An arginine on a strand of a bacterial BrnT family toxin sits where both chains of an antibody Fv meet this target, with a cluster of hydrophobic residues nearby. Every structure and binding outcome described here comes from computation, and none from experiment.

Target sequence: MEFDWDEGNRHKNLRHGVHDWEIEEAFGGDSSTRPAASHSRFEEERFVIFGRARTSGKYLRIVYTVREIGGHRFIRPISAVEMRQREKRRYRRRQ

Starting design: VH: QVQLVQSGAEVKKPGASVKVSCKASGYTFTSYKIHWVRQAPGQGLEWMGTINPNSGITNYAQKFQGRVSMTRDTSTSTVYMELSSLRYEDTAVYYCARDNQKLVGTISNPLGSSLDYWGQGTLVTVSS VL: QSVLTQPASVSGSPGQSITISCTGTSSDVGLLEHVSWYQQHPGKAPKLMIYEVSKRPSGVSSRFSGSKSGNTASLTISGLQAEDEADYYCFSFTALMEGVFGGGTKLTVL

Predicted complex (target, then binder):
């Protein structure tokens, strides 16, 4: 899994107690981030996923977009917070 | 009673284009994405792409990038799929199908995407 | 190439239970999180049988069930009947907004 991190989004979720590497783990990836040129046909459409940071154990709700660069797709995280209790229970039932 | 009704069968020559329509009824058209899926004779299902009918934003499978165009007309609750530069291997039944997830503003959750209602299919035959 | 692998065919006798597997690779984020299953009879459009791994839509027989373990999702049909003879496909829509169908499994009822 490849991620689009730059100065606009890197470390922004520390104010919510969420590290960038926890966001990457919640997508099931542990690959290093790569900066990507600003180029997105999905820039205005946003998606939400629910995932678990494997190492810290946090249950995260992540808002993101998808960037396409050179025919390859990258996850661009926008915001991440820990799941509320209702969300966490729903997520755990699906596991 | 969600319904997706597709346009009729088409016969095209190699190099031509085809435009298949899919008219939705029985639900709020702009609240659910539409997928396009094709099936060549004797073959499996192949995902082609999606359109968000509220925004018009499209998402194409890489295989079809550059040859496929998906559009919609909200006034008629209709989506369209156009495939250009047709080849013999594009002979297939083309389906539209509704994504089960209700769109909430510009945010969607790809976890849980499934195709809950399907059109009847449109046979496109490419022959000389 | 499909990243979801299904057996080409399975068979069973009336009254038996059978299971159709759908195996993904570990490299695709979310690939098996919300697998759905489709039944297709010849000349017909596919029909959604299972969504979100294990949920049945209204009107689908309780003989159909879904599960997931590791990188494999499974569709189980209990009390096998003649009308269950069809092609079956798994599907996942990934976090990268890519729809992926498995290659399909032909179920024969002997």
């Amino acid at each position: 899994m490849e991620f689009d991190w730059d100065e606009g989004n890197r470390h922004k979720n520390l104010r919510h107690g969420v590290h960038d590497w926890e966001i990457e783990e919640a997508f099931g990836g542990d690959s290093s981030t790569r900066p990507a040129a600003s180029h997105s046909r999905f820039e205005e459409e946003r998606f939400v996923i629910f995932g678990r940071a494997r190492t810290s154990g946090k249950y995260l709700r992540i808002v993101y977009t998808v960037r396409e660069i050179g025919g390859h797709r990258f996850i661009r995280p926008i915001s991440a917070v820990e799941m509320r209790q209702r969300e966490k229970r729903r997520y755990r039932r699906r596991q | 009673q969600v319904q997706l009704v597709q346009s009729g069968a088409e016969v095209k020559k190699p190099g031509a284009s085809v435009k298949v329509s899919c008219k939705a009824s029985g639900y709020t058209f702009t609240s659910y994405k539409i997928h396009w899926v094709r099936q060549a004779p004797g073959q499996g299902l192949e995902w082609m792409g999606t359109i968000n009918p509220n925004s018009g934003i499209t998402n194409y499978a890489q295989k079809f990038q550059g040859r496929v165009s998906m559009t919609r007309d909200t006034s008629t609750s209709t989506v369209y799929m156009e495939l250009s530069s047709l080849r013999y291997e594009d002979t297939a039944v083309y389906y539209c199908a509704r994504d089960n997830q209700k769109l909430v503003g510009t945010i969607s959750n790809p976890l849980g995407s499934s195709l809950d209602y399907w059109g009847q299919g449109t046979l496109v035959t490419v022959s000389s | 190439q499909s990243v979801l692998t299904q057996p080409a065919s399975v068979s069973g006798s009336p009254g038996q239970s059978i299971t159709i597997s759908c195996t993904g690779t570990s490299s695709d984020v979310g690939l098996l999180e919300h697998v759905s299953w489709y039944q297709q009879h010849p000349g017909k459009a596919p029909k959604l049988m299972i969504y979100e791994v294990s949920k049945r839509p209204s009107g689908v027989s309780s003989r159909f069930s879904g599960s997931k373990s590791g990188n494999t999702a499974s569709l189980t049909i209990s009390g096998l009947q003649a009308e269950d003879e069809a092609d079956y496909y798994c599907f996942s829509f990934t976090a990268l907004m890519e729809g992926v169908f498995g290659g399909g499994t032909k179920l024969t009822v002997l």

Numbering is sequential along each chain. Antibody residues carry the label VH or VL, and unlabelled residues belong to the target, including that arginine, R73. Each mutant is made from and compared with the template, the best design so far.

## VH K33R

VH K33, in CDR-H1, forms a salt bridge with E45. Does arginine serve better than lysine?

Result: Predicted binding is about the same, and the template stays. The salt bridge survives and VH N52 settles against E45, while VH N59 loses its hydrogen bond to R73. The gain and loss may cancel.

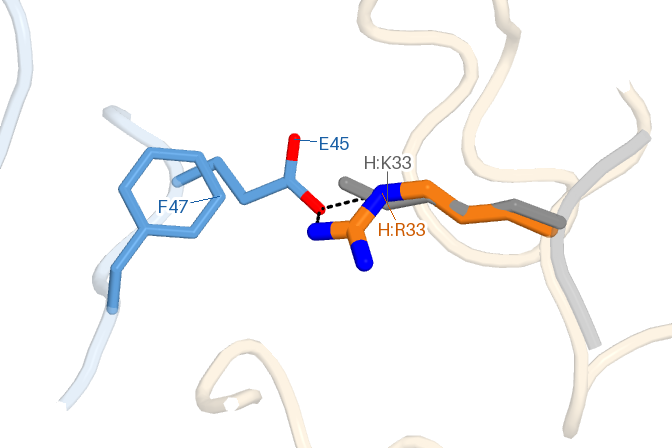
VH K33R with target E45 and F47; in the close-ups the old side chain is gray, the new one orange and target residues blue. Throughout, dashed lines are the polar contacts of just the one model drawn; a bond that most other predictions lack is treated as absent in the text.

## VH N59K

VH N59, in CDR-H2, rests against F42 and hydrogen bonds to R73. What happens with a longer, positive side chain?

Result: Computed binding goes down, so the mutation is dropped. The lysine cannot be placed with confidence. Repulsion from R73 is a possible cause, but only a guess.

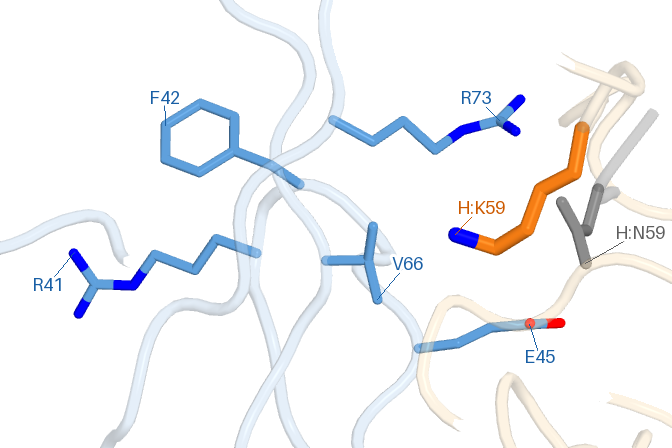
VH N59K with target R41, F42, E45, V66 and R73.

## VH T106G

VH T106, in CDR-H3, only grazes E45 and R46. Does removing its side chain matter?

Result: There is little change in predicted binding, and the template is kept. Glycine still brushes E45, and VH I57 gains contact with E43. Hydrogen bonds from VH S108 to the R46 backbone and from VL H34 to R94 disappear. The threonine side chain seems to contribute little.

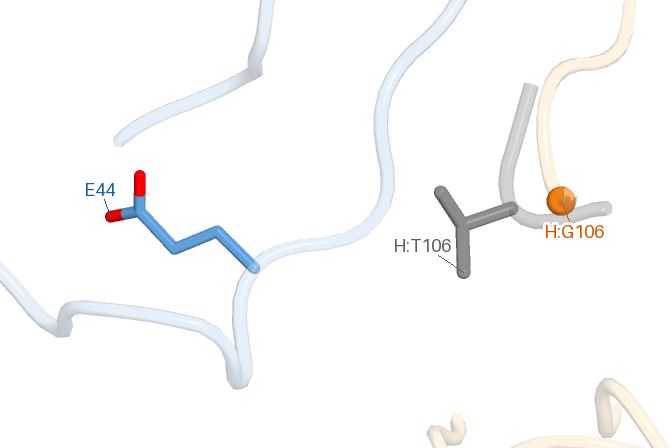
VH T106G with target E44.

## VL E98Y

VL E98, in CDR-L3, makes only slight contact with R73. How does an aromatic ring compare with an acid here?

Result: Predicted binding is stronger, and this mutant becomes the template. Tyrosine lies against R73 and hydrogen bonds to it. Arginine's flat, charged end pairs well with aromatic rings, and this close fit probably offers more than a loosely placed opposite charge.

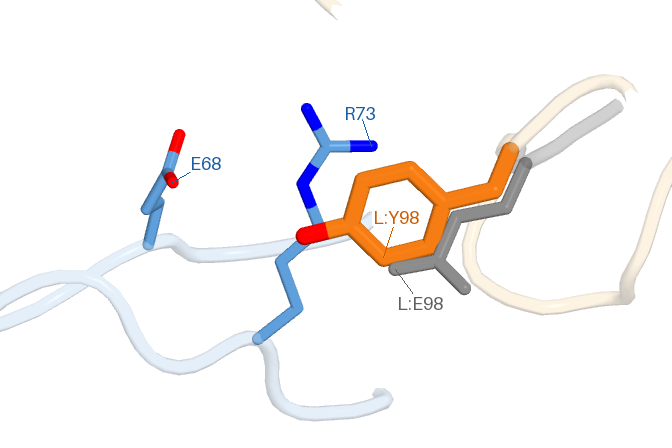
VL E98Y with target E68 and R73.

## VL L96E

VL L96, in CDR-L3, nestles among M1, R73, F74 and I75, and its backbone hydrogen bonds to R73. Would a negative charge suit this spot beside the arginine?

Result: The mutant has weaker predicted binding and is set aside. Glutamate keeps the backbone bond but packs only against I75, with no salt bridge to R73. Elsewhere, VL K55 comes near the like-charged R90. The loss of hydrophobic packing is the likely cost.

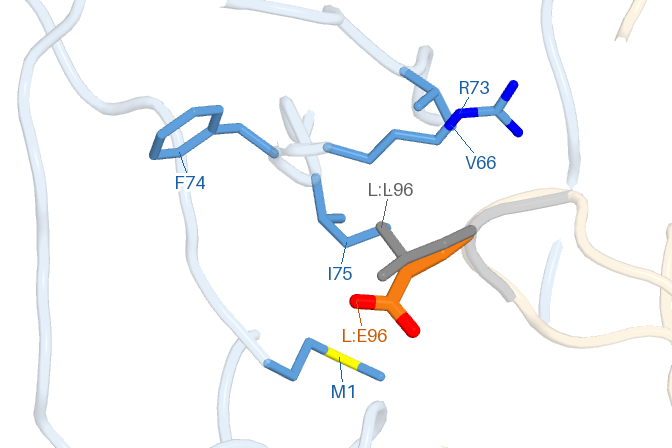
VL L96E with target M1, V66, R73, F74 and I75.

## VH T106Q

In the current template, VH T106 makes a backbone hydrogen bond with the backbone of R46. What does a longer polar residue do here?

Result: Computed binding goes up, and VH T106Q joins VL E98Y in the template. Glutamine has no lasting contact with the target, so the contacts do not explain the gain. An effect on the shape of CDR-H3 is conceivable.

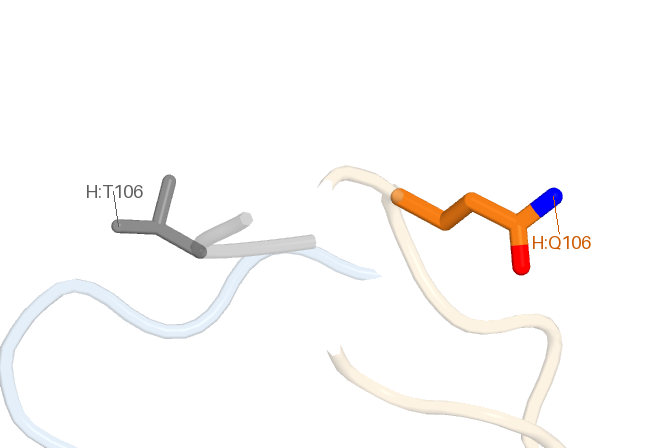
VH T106Q, with the old binder laid onto the new pose and no target residue near enough to draw.

## VH K33R on the updated template

VH K33 still forms its salt bridge with E45. How does arginine fare now that the template carries VL E98Y + VH T106Q?

Result: This time predicted binding is far weaker, and lysine stays. The salt bridge persists, VH N52 gains a hydrogen bond to E45, and the VH Y60 backbone gains one to R73. However, VH N59 lets go of F42 and R73, and VH T58 loses its backbone bond to R41. The wider disturbance of CDR-H2 may explain why a once neutral mutation is now costly.

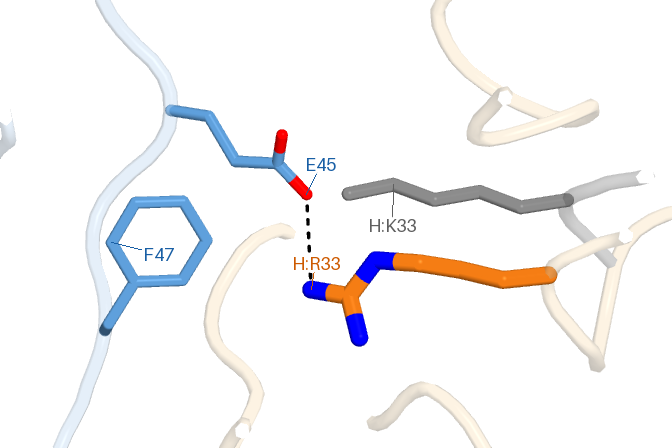
VH K33R on the updated template, with target E45 and F47.

## VH I57H

VH I57, in CDR-H2, now leans on E43. Is a polar ring a better neighbor for this acidic loop?

Result: Computed binding falls, and the mutation is not kept. Histidine leaves E43 and only skims E45. The VH T58 bond to R41 and the VL M97 contact with F42 also go, suggesting that isoleucine helps seat the antibody against this loop.

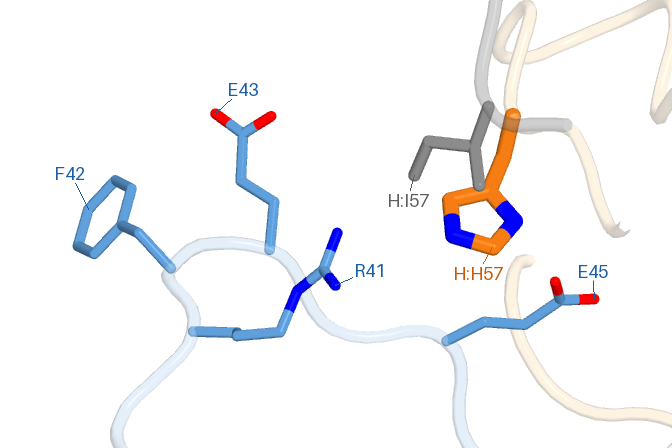
VH I57H with target R41, F42, E43 and E45.

## VL L96F

Return to VL L96, held among M1, R73, F74 and I75. What about a larger hydrophobic side chain?

Result: Predicted binding is weaker, so leucine remains. Phenylalanine touches the same residues and keeps the backbone bond to R73, leaving no clear explanation in the contacts. Its rigid ring may simply fit less comfortably.

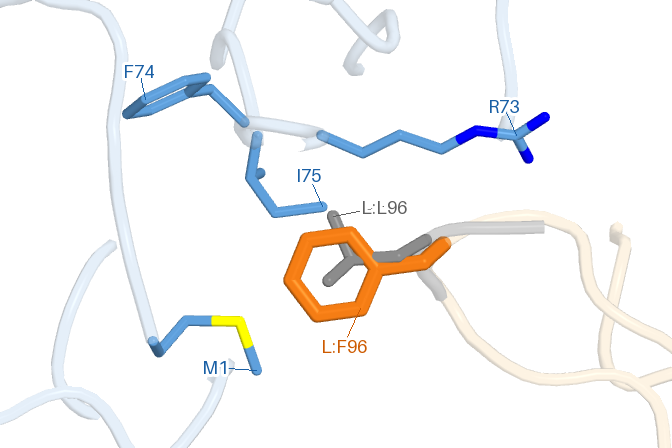
VL L96F with target M1, R73, F74 and I75.

## VH N59T

VH N59 links F42 and R73. Can threonine, also small and polar, do that job?

Result: Computed binding drops sharply, and the template is unchanged. Threonine hydrogen bonds to R73 and packs against it, but leaves F42, and the pose moves. VL M97 loses both F42 and its backbone bond to R73, while VH T58 loses R41. A bond to R73 alone appears insufficient at this position.

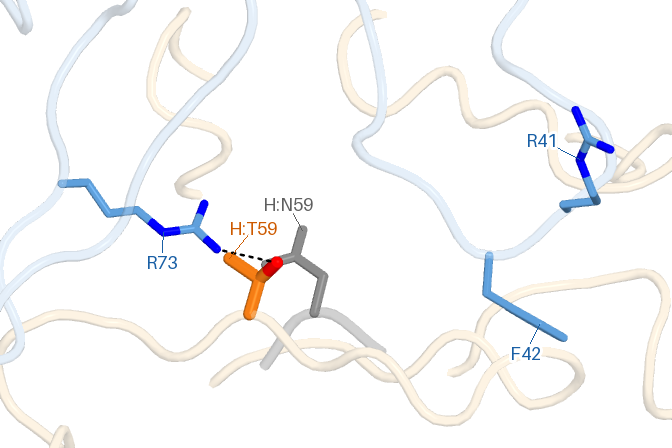
VH N59T with target R41, F42 and R73.

## VL A95W

VL A95, in CDR-L3, sits against F27, with a backbone hydrogen bond to Y64. What follows from putting tryptophan in its place?

Result: Predicted binding is much weaker, and alanine is retained. Tryptophan keeps those contacts and reaches M1, S31 and I49, but the antibody shifts. Although VL M97 picks up V66, VH L111 loses I49, VH N59 loses F42 and VH T58 loses R41. The bulky ring probably makes room at its neighbors' expense.

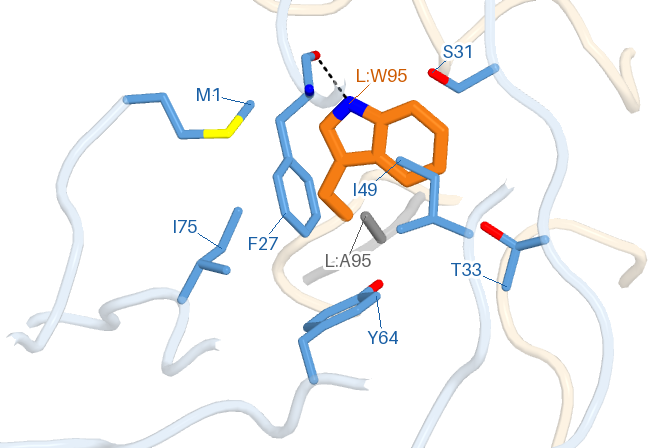
VL A95W with target M1, F27, S31, T33, I49, Y64 and I75.

## VL L96K

VL L96 packs against M1, R73, F74 and I75. How does lysine, a hydrocarbon chain with a positive tip, fare here?

Result: A large fall in computed binding rules this mutant out. Lysine keeps most of leucine's contacts and adds a salt bridge to E2 and a hydrogen bond to the R73 backbone. Yet it loses F74, while VH T58 loses R41 and VL M97 loses F42. With glutamate and phenylalanine also falling short, the site seems to prefer both leucine's shape and its lack of charge.

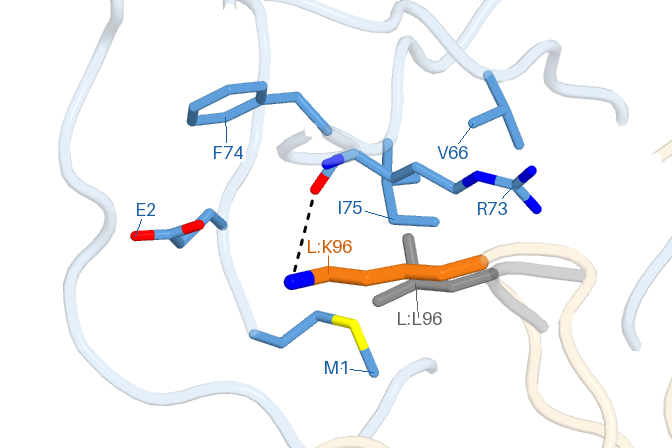
VL L96K with target M1, E2, V66, R73, F74 and I75.

## VH N59R

VH N59 touches F42 and bonds to R73. Arginine can both stack on rings and donate hydrogen bonds, so how does it compare?

Result: Predicted binding is far weaker, and asparagine stays. The pose changes, and arginine only brushes E45, F47, V66 and R73. VH Y60 gains a backbone bond to R73, but VH T58 loses R41 and VL M97 loses F42. Of the residues tried here, apparently only asparagine can engage F42 and R73 together.

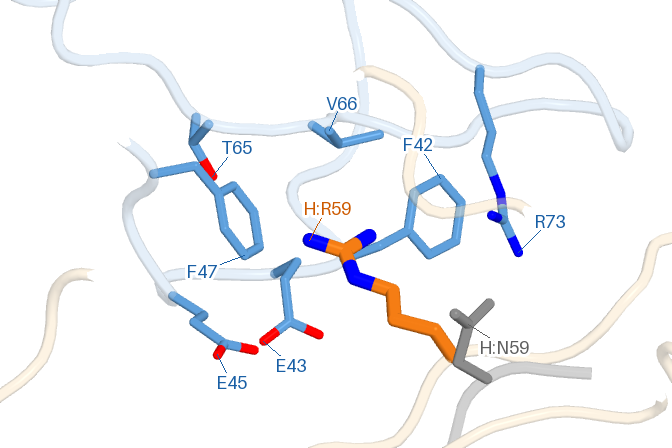
VH N59R with target F42, E43, E45, F47, T65, V66 and R73.

## VH T58S

VH T58, in CDR-H2, hydrogen bonds to R41 through its backbone. Does its methyl group matter?

Result: Computed binding holds about level, so the template stands. Serine makes the same bond, as one might expect when the contact comes from the backbone.

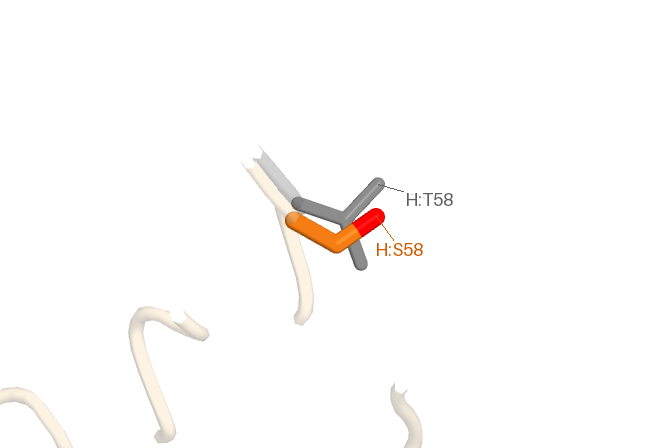
VH T58S, with no target residue near enough to draw.

## VL Y98K

VL Y98 lies against R73 and hydrogen bonds to it. What if lysine replaces the ring?

Result: Computed binding goes down, and tyrosine is kept. Lysine hardly reaches R73. VH N52 and VH Y60 gain bonds to E45 and R73, respectively, but VH N59 and VL M97 leave F42, and VH T58 leaves R41. Neither charge matches tyrosine here, which points to the ring and its hydroxyl as the useful features.

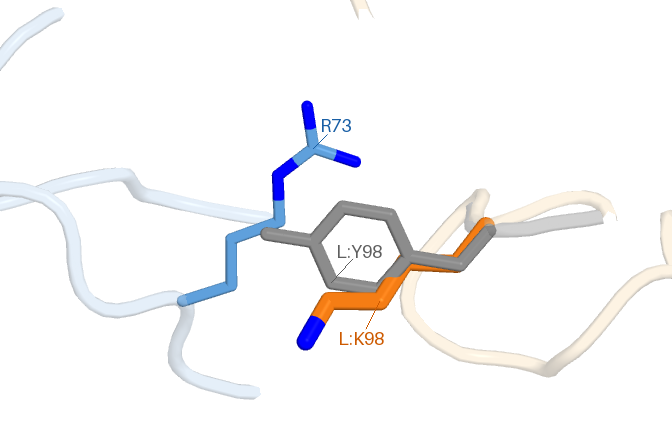
VL Y98K with target R73.

## VH G112K

VH G112, in CDR-H3, has no consistent contact with the target. Does adding a long, charged side chain make a difference?

Result: The mutant shows stronger predicted binding and becomes the template. Lysine makes no stable target contact either, and VH S108 loses its backbone bond with R46, so the contacts leave the gain unexplained. Replacing glycine might stiffen the loop.

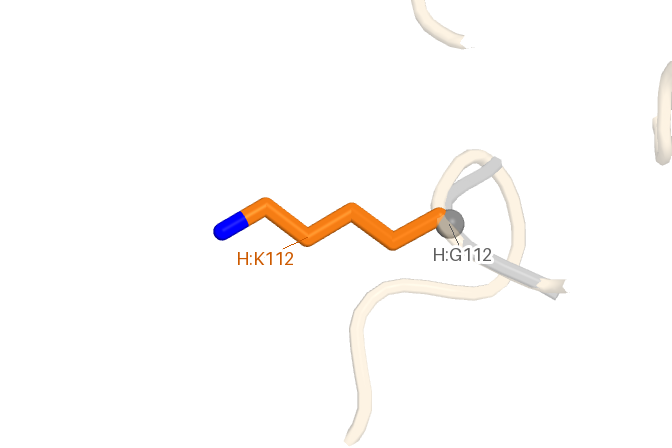
VH G112K, with no target residue near enough to draw.

## VH I107R

VH I107, in CDR-H3, packs along R46, F47 and V48. How does arginine behave in that position?

Result: Predicted binding weakens, and isoleucine stays. Arginine gives up the packing and lands near the positive charges of R46 and R61. VH Y60 gains a backbone bond to R73, while VH T58 loses its bond to R41. Lost hydrophobic contact and charge repulsion probably both contribute.

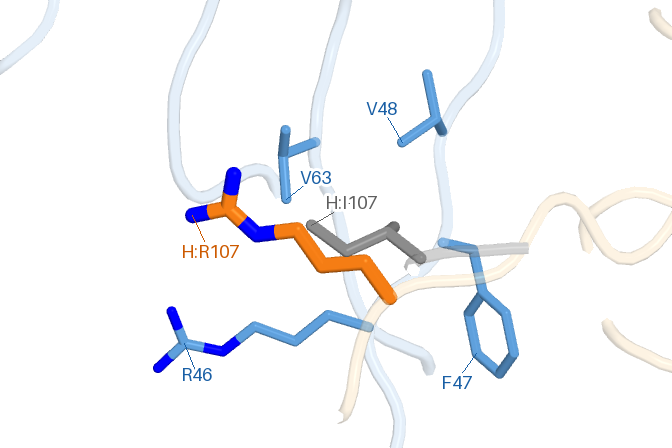
VH I107R with target R46, F47, V48 and V63.

## What the predictions favor

The best design carries VL E98Y + VH T106Q + VH G112K. Its predicted binding is far stronger than that of the starting design, and its interface is modelled with moderate confidence.

Final design: VH: QVQLVQSGAEVKKPGASVKVSCKASGYTFTSYKIHWVRQAPGQGLEWMGTINPNSGITNYAQKFQGRVSMTRDTSTSTVYMELSSLRYEDTAVYYCARDNQKLVGQISNPLKSSLDYWGQGTLVTVSS VL: QSVLTQPASVSGSPGQSITISCTGTSSDVGLLEHVSWYQQHPGKAPKLMIYEVSKRPSGVSSRFSGSKSGNTASLTISGLQAEDEADYYCFSFTALMYGVFGGGTKLTVL

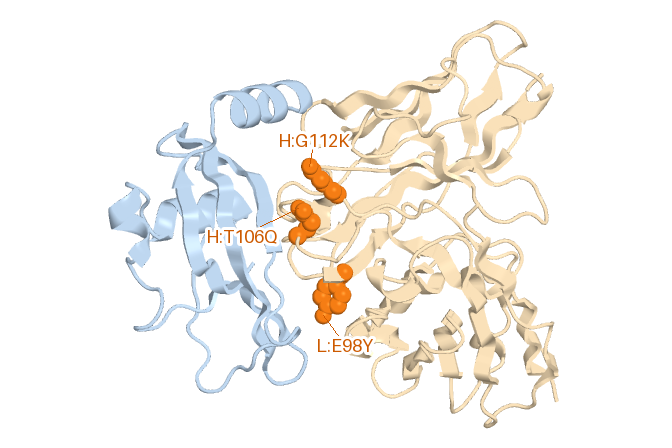
The final complex, with the target pale blue, the binder pale orange and side chains that differ from the start as orange spheres.

The predictions favor surrounding R73 with uncharged partners: tyrosine at VL 98, asparagine at VH 59 that also reaches F42, and backbone bonds from VL L96 and VL M97. Beside these, they prefer leucine at VL 96 for the M1, F74 and I75 patch, and a small residue at VL 95 against F27.

In VH, they favor isoleucine at 107 along R46 to V48, isoleucine at 57 against the F42 and E43 loop, and lysine at 33 opposite E45. VH 58 accepts threonine or serine. Glutamine at VH 106 and lysine at VH 112 improve computed binding without steady target contact. VH S108 to L111 along F47 to I49, and VL H34 against R94, also form part of the modelled interface but are not varied here.

The changes to avoid are positive charges next to R73 or R46, either charge at VL 96, and extra bulk at VL 95 or VL 96. A new salt bridge or a wider footprint does not improve predicted binding in these mutants when it comes with a looser hold on R41 and F42.